A leucine on a helix of the target, a CheW-like domain-containing protein, faces the sheet of an 88-residue minibinder. Beside it, a target strand bearing both charged and nonpolar side chains pairs with the binder's fourth strand. Every structure and effect described here comes from a structure prediction model, and no binding is measured.

Target sequence: MTNNYFIFTIENQRYGVELSAVEKVIRAVELIALPEAPEILLGLINMRGKIIPVVNIRKQFRLPAREIELNDRIILCRIATRSIAFIADTVEGIVTFSQHQLESGGQIFPEMEKYIEGVGKIKENTVIIYNIRKFFSDKDIDDVKDAAI

Starting binder sequence: DDGSYKERFDYTIISEKGDTVLVQLFVNYNENDPLNKLKAHAIFYLLDENGDFAEFSVIPVEGTLNGESMEDAAEKLLKAAYKKYEAQ

Predicted starting complex, target first:
């Protein structure tokens, strides 16, 4: 079985998510701050009147915190009937992997391992494929968004 | 090998506003599907003045392969996707 994956980078590490989970990618914009936001959220964005939570993906990946930069991209994902976003340093495009091209991510922290579909390679560089639908579904993000008006 | 095919088609469209829009159409087909369904995602890229991606949209579309070439079916999928893209 083959799938298309949307490829992005954070801290020079390539990640991928199923293309079908991606709704839209836009240039970074200033986020609406949440007082006392839980660790899962970085903030909110207003997309033509629609309030979309932005997940603190760097925190979830145990990566260094960094201020949002103008060259960053906001990746909007469609999770069931909801839109949830995160920020990447760059976007690289779409890559196709067969399931046979994905290997186990056996050196990933145990709490993150359940969201990793596998590890692939693009021109000898490692790409970590994330099940972003499962990740966002497990994290009850809508409760925080509803409180943030 | 489960009979799955994935094909990518690339297009360039000049919008009525004069913007250059690149489209990558990813078509999924299974030769073992008795209904000959095509499932696709069209990626519409809006370029900035430097040729970098300003934003893009992912538009899902479906169709069927009815004895035509995959290229012809892809063009039908593109037209359907473009209609959805303009409506958003």
């Amino acid at each position: 079985m083959t799938n298309n994956y949307f490829i992005f980078t954070i801290e020079n590490q390539r990640y991928g998510v199923e293309l079908s989970a991606v709704e839209k990618v836009i240039r970074a914009v200033e986020l609406i701050a949440l007082p006392e936001a839980p660790e899962i959220l970085l903030g909110l964005i207003n997309m033509r009147g629609k309030i979309i939570p932005v997940v603190n993906i760097r925190k979830q990946f145990r990566l260094p915190a960094r201020e949002i930069e103008l060259n960053d991209r906001i990746i909007l994902c469609r999770i069931a009937t909801r839109s949830i976003a995160f920020i990447a340093d760059t976007v690289e495009g779409i890559v196709t992997f067969s399931q046979h091209q994905l290997e186990s991510g056996g050196q990933i922290f145990p709490e993150m391992e359940k969201y990793i579909e596998g590890v692939g390679k693009i021109k000898e560089n490692t790409v970590i494929i994330y099940n972003i639908r499962k990740f966002f579904s497990d994290k009850d993000i809508d409760d925080v968004k509803d409180a943030a008006i | 090998d489960d009979g799955s095919y994935k094909e990518r088609f690339d297009y360039t469209i000049i919008s009525e506003k004069g913007d250059t829009v690149l489209v990558q159409l990813f078509v999924n087909y299974n030769e073992n599907d008795p209904l000959n369904k095509l499932k696709a995602h069209a990626i519409f890229y809006l370029l900035d003045e430097n040729g970098d991606f300003a934003e893009f949209s992912v538009i899902p579309v479906e169709g069927t392969l009815n004895g035509e070439s995959m290229e012809d079916a892809a063009e039908k999928l593109l037209k359907a996707a473009y209609k959805k893209y303009e409506a958003q």

That leucine is target L19, and in the starting design binder F26, H41, I43 and V58 rest against it. The strands pair through backbone hydrogen bonds from binder F56 and V58 to target V25 and E23. Each trial alters the current lead, initially the starting design, and is compared with it.

## Trial 1: V58M

Binder V58, in strand 4, lies against target L19, V22 and E23 and pairs with the backbone of E23. The binder with V58M is predicted to underperform the current lead. The model cannot place the variant with confidence, so its contacts are unknown. Methionine is longer and more flexible than valine and may fit poorly between the target's helix and strand. V58 stays.

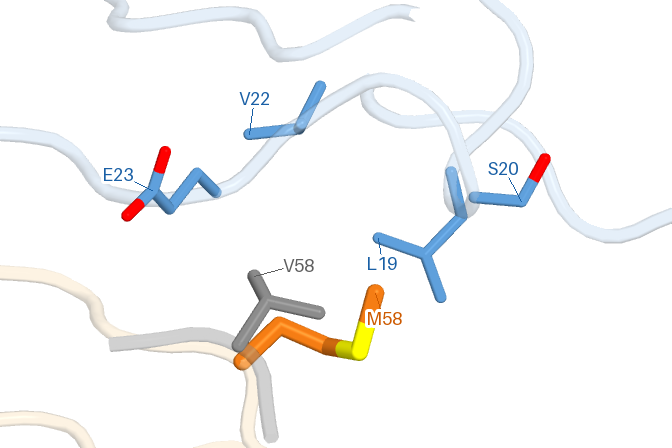
Binder V58M beside target L19, S20, V22 and E23, with the old side chain in gray, the new one in orange and target residues in blue. In every panel, a dashed line is a polar contact in that particular model; the discussion ignores those that don't recur across predictions.

## Trial 2: S57E

Binder S57, in strand 4, only grazes target E23 and K24. Carrying S57E, the binder roughly matches the current lead in modelled binding. The glutamate rests against target K24, but no salt bridge appears. Any attraction to the lysine may be offset by the nearby acid, target E23. The replacement is not kept.

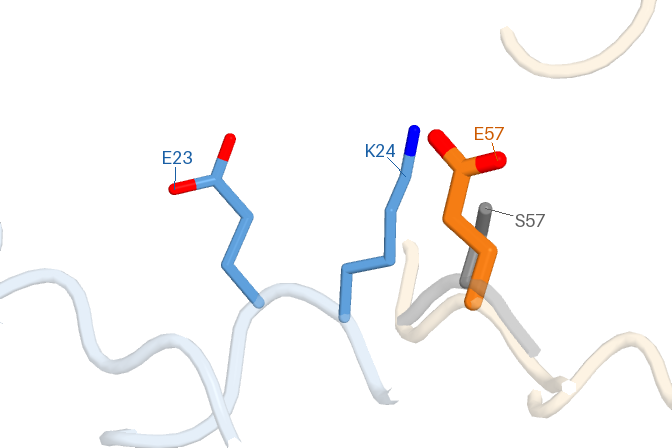
Binder S57E with target E23 and K24.

## Trial 3: F56E

Binder F56, in strand 4, contacts target F6 and V25 and shares a backbone hydrogen bond with V25. The F56E variant's predicted affinity for the target decreases. No reliable pose emerges. A carboxylate against these nonpolar side chains would give up water without gaining a partner, which is the likely cost. The current lead is unchanged.

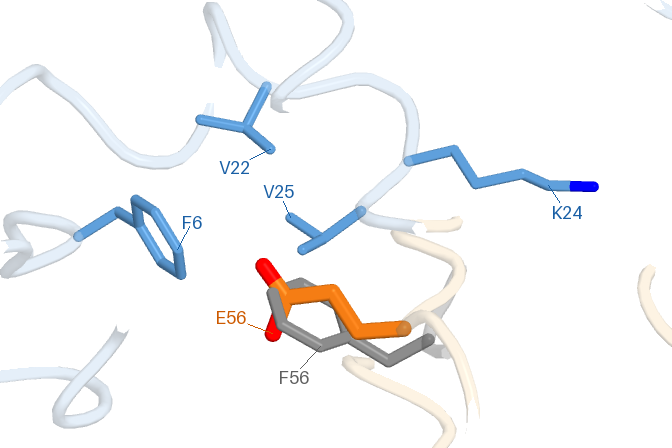
Binder F56E, superimposed on the earlier design's pose, with target F6, V22, K24 and V25.

## Trial 4: Q88D

Q88, the binder's C-terminal residue, brushes target K24 and R48. Q88D seems to leave computed affinity intact. The aspartate is just as loosely engaged with those residues, while binder I43 picks up a contact with target I94. A chain end is probably too mobile and exposed to profit from nearby positive charges. Q88 stays.

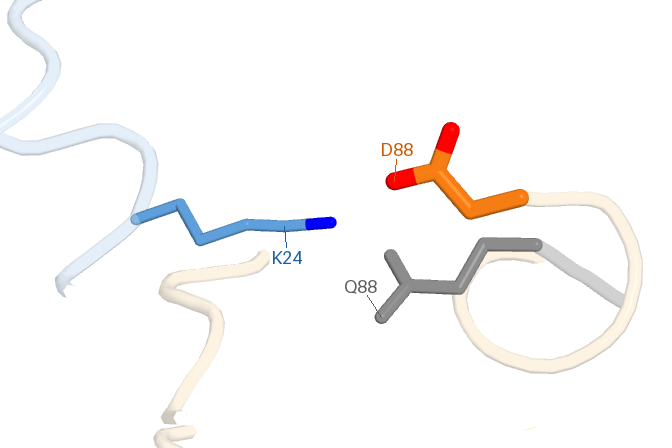
Binder Q88D near target K24.

## Trial 5: D48Y

Binder D48 sits in a loop and forms a salt bridge with target R27. The predicted outcome of D48Y for engagement of the target is a loss. The variant's position on the target is uncertain. A neutral tyrosine cannot supply the charge pair, which suggests that the salt bridge helps hold this loop to the target. D48 is retained.

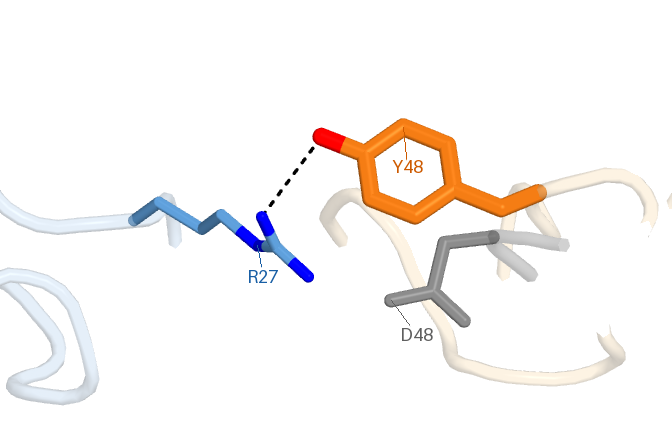
Binder D48Y beside target R27.

## Trial 6: E55D

Binder E55, in strand 4, leans on target I26. In the presence of E55D, modelled binding appears diminished. The model offers no dependable arrangement of the complex. Aspartate keeps the charge but is one methylene shorter and less suited to strands, so reach or strand stability may be what suffers. The replacement is dropped.

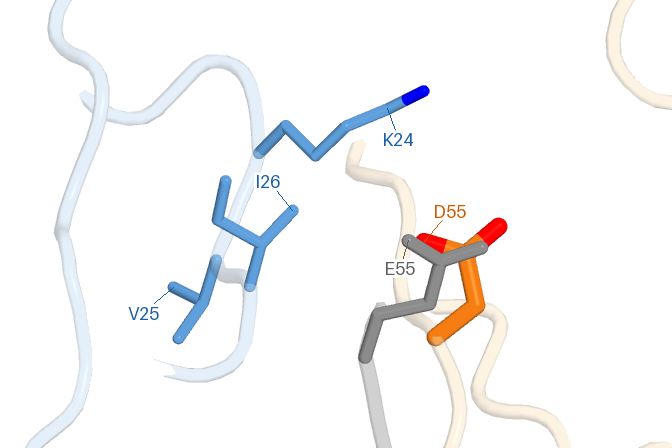
Binder E55D, overlaid on the earlier design's pose, with target K24, V25 and I26.

## Trial 7: F56I

Binder F56 sets its ring against target F6 and V25, within the paired strands. The binder with F56I is predicted to outbind the current lead by a wide margin. Isoleucine keeps those contacts and the backbone bond to target V25. Next door, binder E55 leaves target I26 to lie along target K24 and form a salt bridge with it.

Isoleucine is nonpolar, unlike the glutamate tried here, and its branch at the beta carbon favors a strand. It may let the strands settle together better than the bulky ring does, with the new salt bridge adding to the gain. F56I is carried forward.

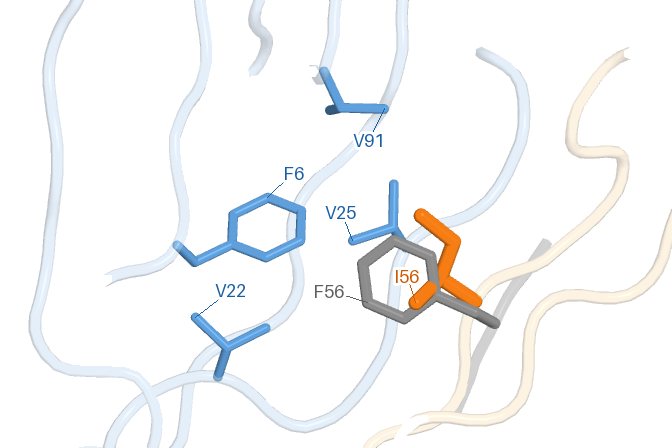
Binder F56I among target F6, V22, V25 and V91.

## Trial 8: I43V

Binder I43, in strand 3, touches target L19. With I43V, the binder outperforms the current lead in computed binding. Valine keeps target L19 and also meets target I94, and binder F26 makes a contact with L19 that it lacks just before this replacement. Removing one carbon plausibly lets the sheet sit more snugly on this nonpolar patch. I43V joins the current lead.

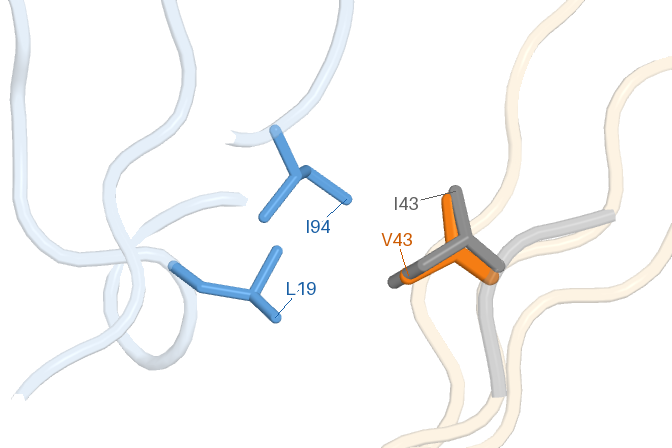
Binder I43V with target L19 and I94.

## Trial 9: V43F

Binder V43 now rests on target L19 and I94. The V43F variant's predicted affinity falls sharply. The model finds no trustworthy pose. Since valine ranks above both isoleucine and phenylalanine, the space here seems limited, and a ring may push the surfaces apart despite being nonpolar. V43 stays.

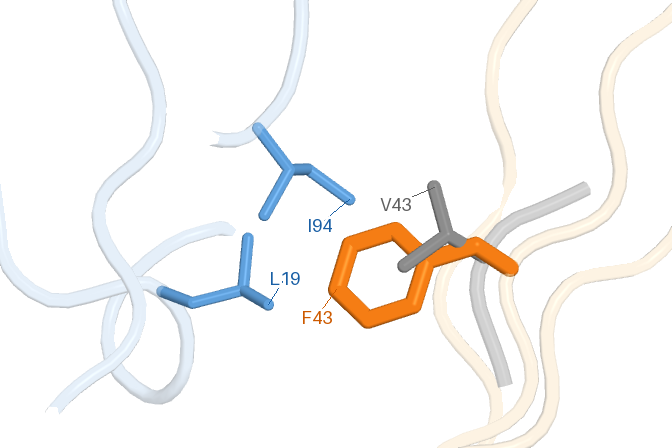
Binder V43F with target L19 and I94.

## Trial 10: V58H

Binder V58 sits against target L19, V22 and E23, where the helix leads into the strand. V58H seems to diminish modelled affinity greatly. Histidine keeps the backbone pairing with target E23, touches L19, S20 and E23, and hydrogen bonds to the backbone of L19 and V22. Binder H41 loses its contact with target S20.

The added hydrogen bonds apparently do not repay the cost of fitting a polar ring here. Together with V58M, this suggests a site sized for a small, beta-branched side chain. V58 is retained.

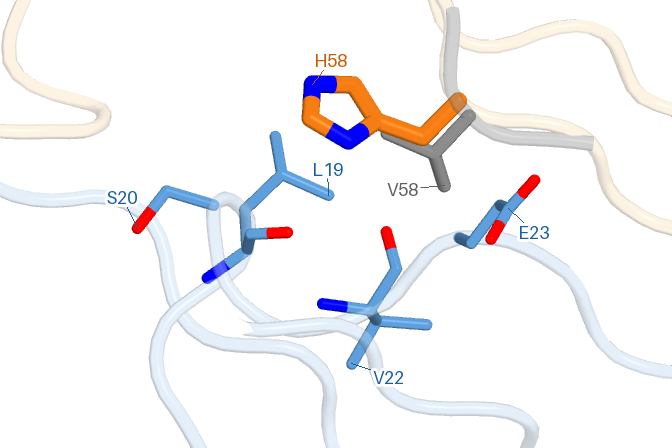
Binder V58H among target L19, S20, V22 and E23.

## Trial 11: F53A

In the current lead, binder loop residue F53 makes only glancing contact with target R27, R73 and V91. For predicted engagement of the target, F53A is an improvement. Alanine still skims target R27 and R73 and no longer reaches V91. These contacts do not explain the gain, though shedding a large ring with little to lie against may ease the loop's fit. F53A is carried forward.

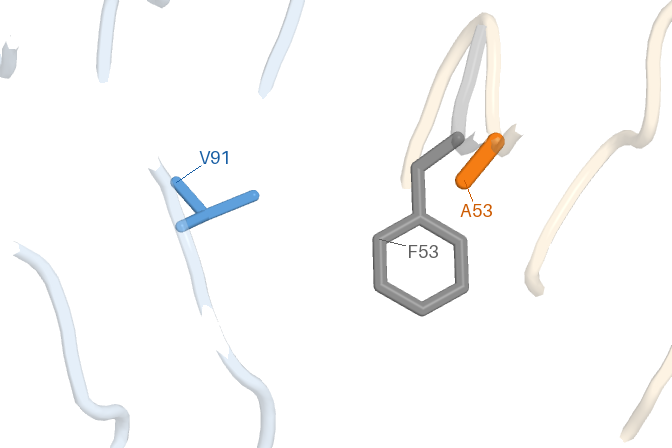
Binder F53A near target V91.

## Trial 12: K6V and S57T

Binder K6, in strand 1, touches target T2 and hydrogen bonds to its backbone, while binder S57 lightly meets target E23 and K24. With K6V and S57T both present, computed binding appears enhanced.

Binder V6 nestles against target T2, N4 and T96, and binder T57 hydrogen bonds to target K24. Further hydrogen bonds link binder D2 to the backbone of target M1, binder S4 to the backbone of target T2, and binder N28 to target N4. Both new residues favor strands, and the shorter valine may let the target's N-terminus draw closer, but this trial cannot divide the credit. Both replacements enter the current lead.

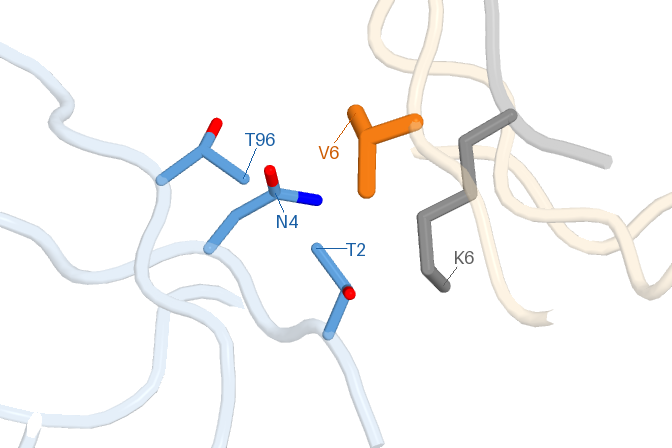
Binder K6V with target T2, N4 and T96.

## Trial 13: E55Q and I56L

Binder E55 lies along target K24 in a salt bridge, and binder I56 contacts target F6 and V25. The binder with E55Q and I56L is expected to bind less well than the current lead. Glutamine touches target K24 and I26 but cannot form the charge pair. Leucine keeps its side-chain and backbone contacts with target V25 but loses target F6. Either loss could account for the result, and neither replacement is kept.

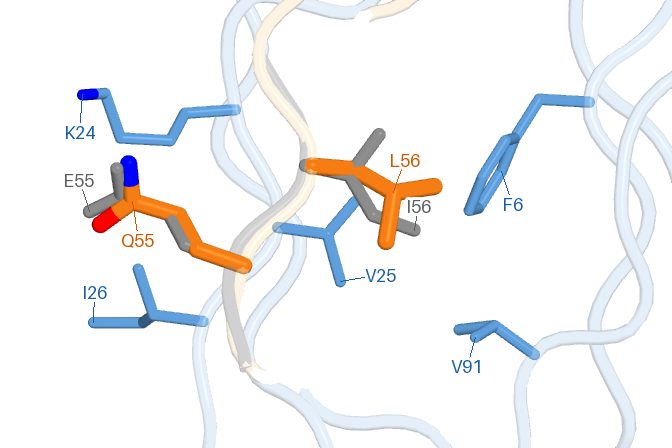
Binder I56L and E55Q with target F6, K24, V25, I26 and V91.

## Trial 14: F26I and D52L

Binder F26, in strand 2, rests on target N4 and I94, and binder loop residue D52 is at the fringe of target R27. Carrying F26I and D52L, the binder is about level with the current lead in predicted binding.

The isoleucine keeps only target I94, and the leucine remains marginal to target R27. Binder R8 gains hydrogen bonds to target T96 and the backbone of target I94. In exchange, binder S4 loses its bond to the backbone of target T2, and the side chains of binder I56 and V58 slip off target F6 and E23, respectively. The gains and losses may cancel. The pair is not carried forward.

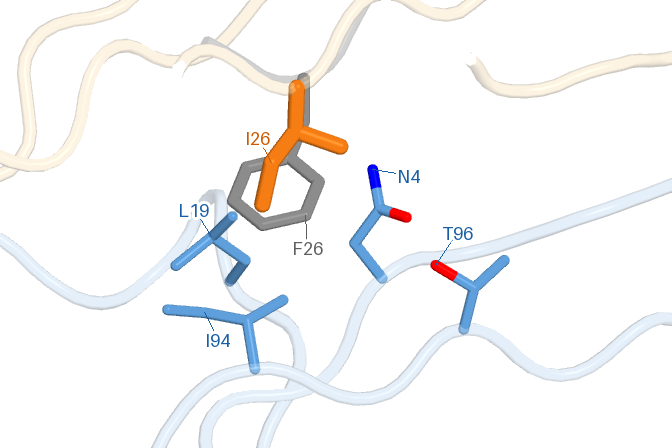
Binder F26I with target N4, L19, I94 and T96.

## Trial 15: E55L

Binder E55 runs alongside target K24 and pairs with its charge. The E55L variant's computed affinity drops steeply. Its placement on the target is unresolved. Leucine removes the charge, as glutamine does in trial 13, whereas aspartate keeps it on a shorter arm. Taken together, these variants suggest that the position needs both the charge and the length of glutamate. E55 stays.

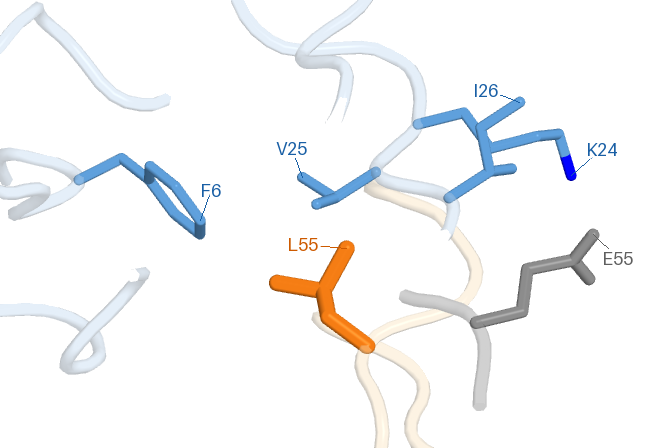
Binder E55L, placed on the earlier design's pose, with target F6, K24, V25 and I26.

## Trial 16: T57V

Binder T57 hydrogen bonds to target K24. T57V seems to leave predicted affinity about where it is. Valine, similar in shape but lacking the hydroxyl, simply rests against K24, and the side chain of binder V58 loses touch with target E23. The hydrogen bond therefore appears dispensable, in keeping with the tolerance seen for S57E. The current lead keeps T57.

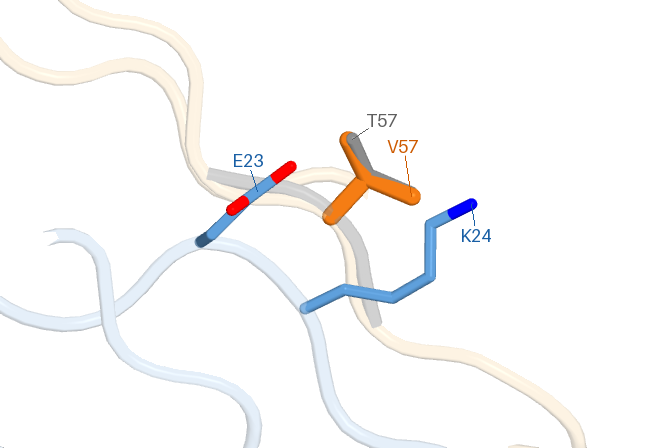
Binder T57V with target E23 and K24.

## The resulting design

The best design overall is the one from trial 12. It carries K6V, I43V, F53A, F56I and S57T, has a confidently modelled interface, and is predicted to bind far better than the start.

Final binder sequence: DDGSYVERFDYTIISEKGDTVLVQLFVNYNENDPLNKLKAHAVFYLLDENGDAAEITVIPVEGTLNGESMEDAAEKLLKAAYKKYEAQ

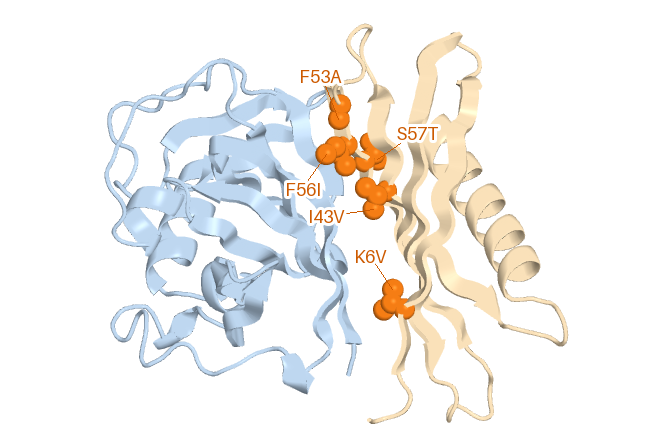
The whole final complex, with the target in pale blue, the binder in pale orange and the side chains that differ from the start as orange spheres.

## What this target wants

The predictions favor a binder strand that pairs with the backbone of target E23 and V25, supported by compact, beta-branched, nonpolar side chains. These are isoleucine at binder 56 against target F6 and V25, valine at 58 against target L19 and V22, and valine at 43 against target L19 and I94.

Around this core, they favor acids that reach a basic partner: binder E55 for target K24 and binder D48 for target R27. Alanine is preferred to phenylalanine at binder 53. Valine at binder 6, facing the target's N-terminal strand, is favored together with threonine at 57, though 57 accepts other side chains. The replacements tried at binder 88, and at 26 and 52 jointly, make little difference.

The changes to avoid in the binder, by these predictions, are larger side chains at 43 and 58, an acid or a bulky ring at 56, a shortened or uncharged side chain at 55, and trading the aspartate at 48 for a neutral ring.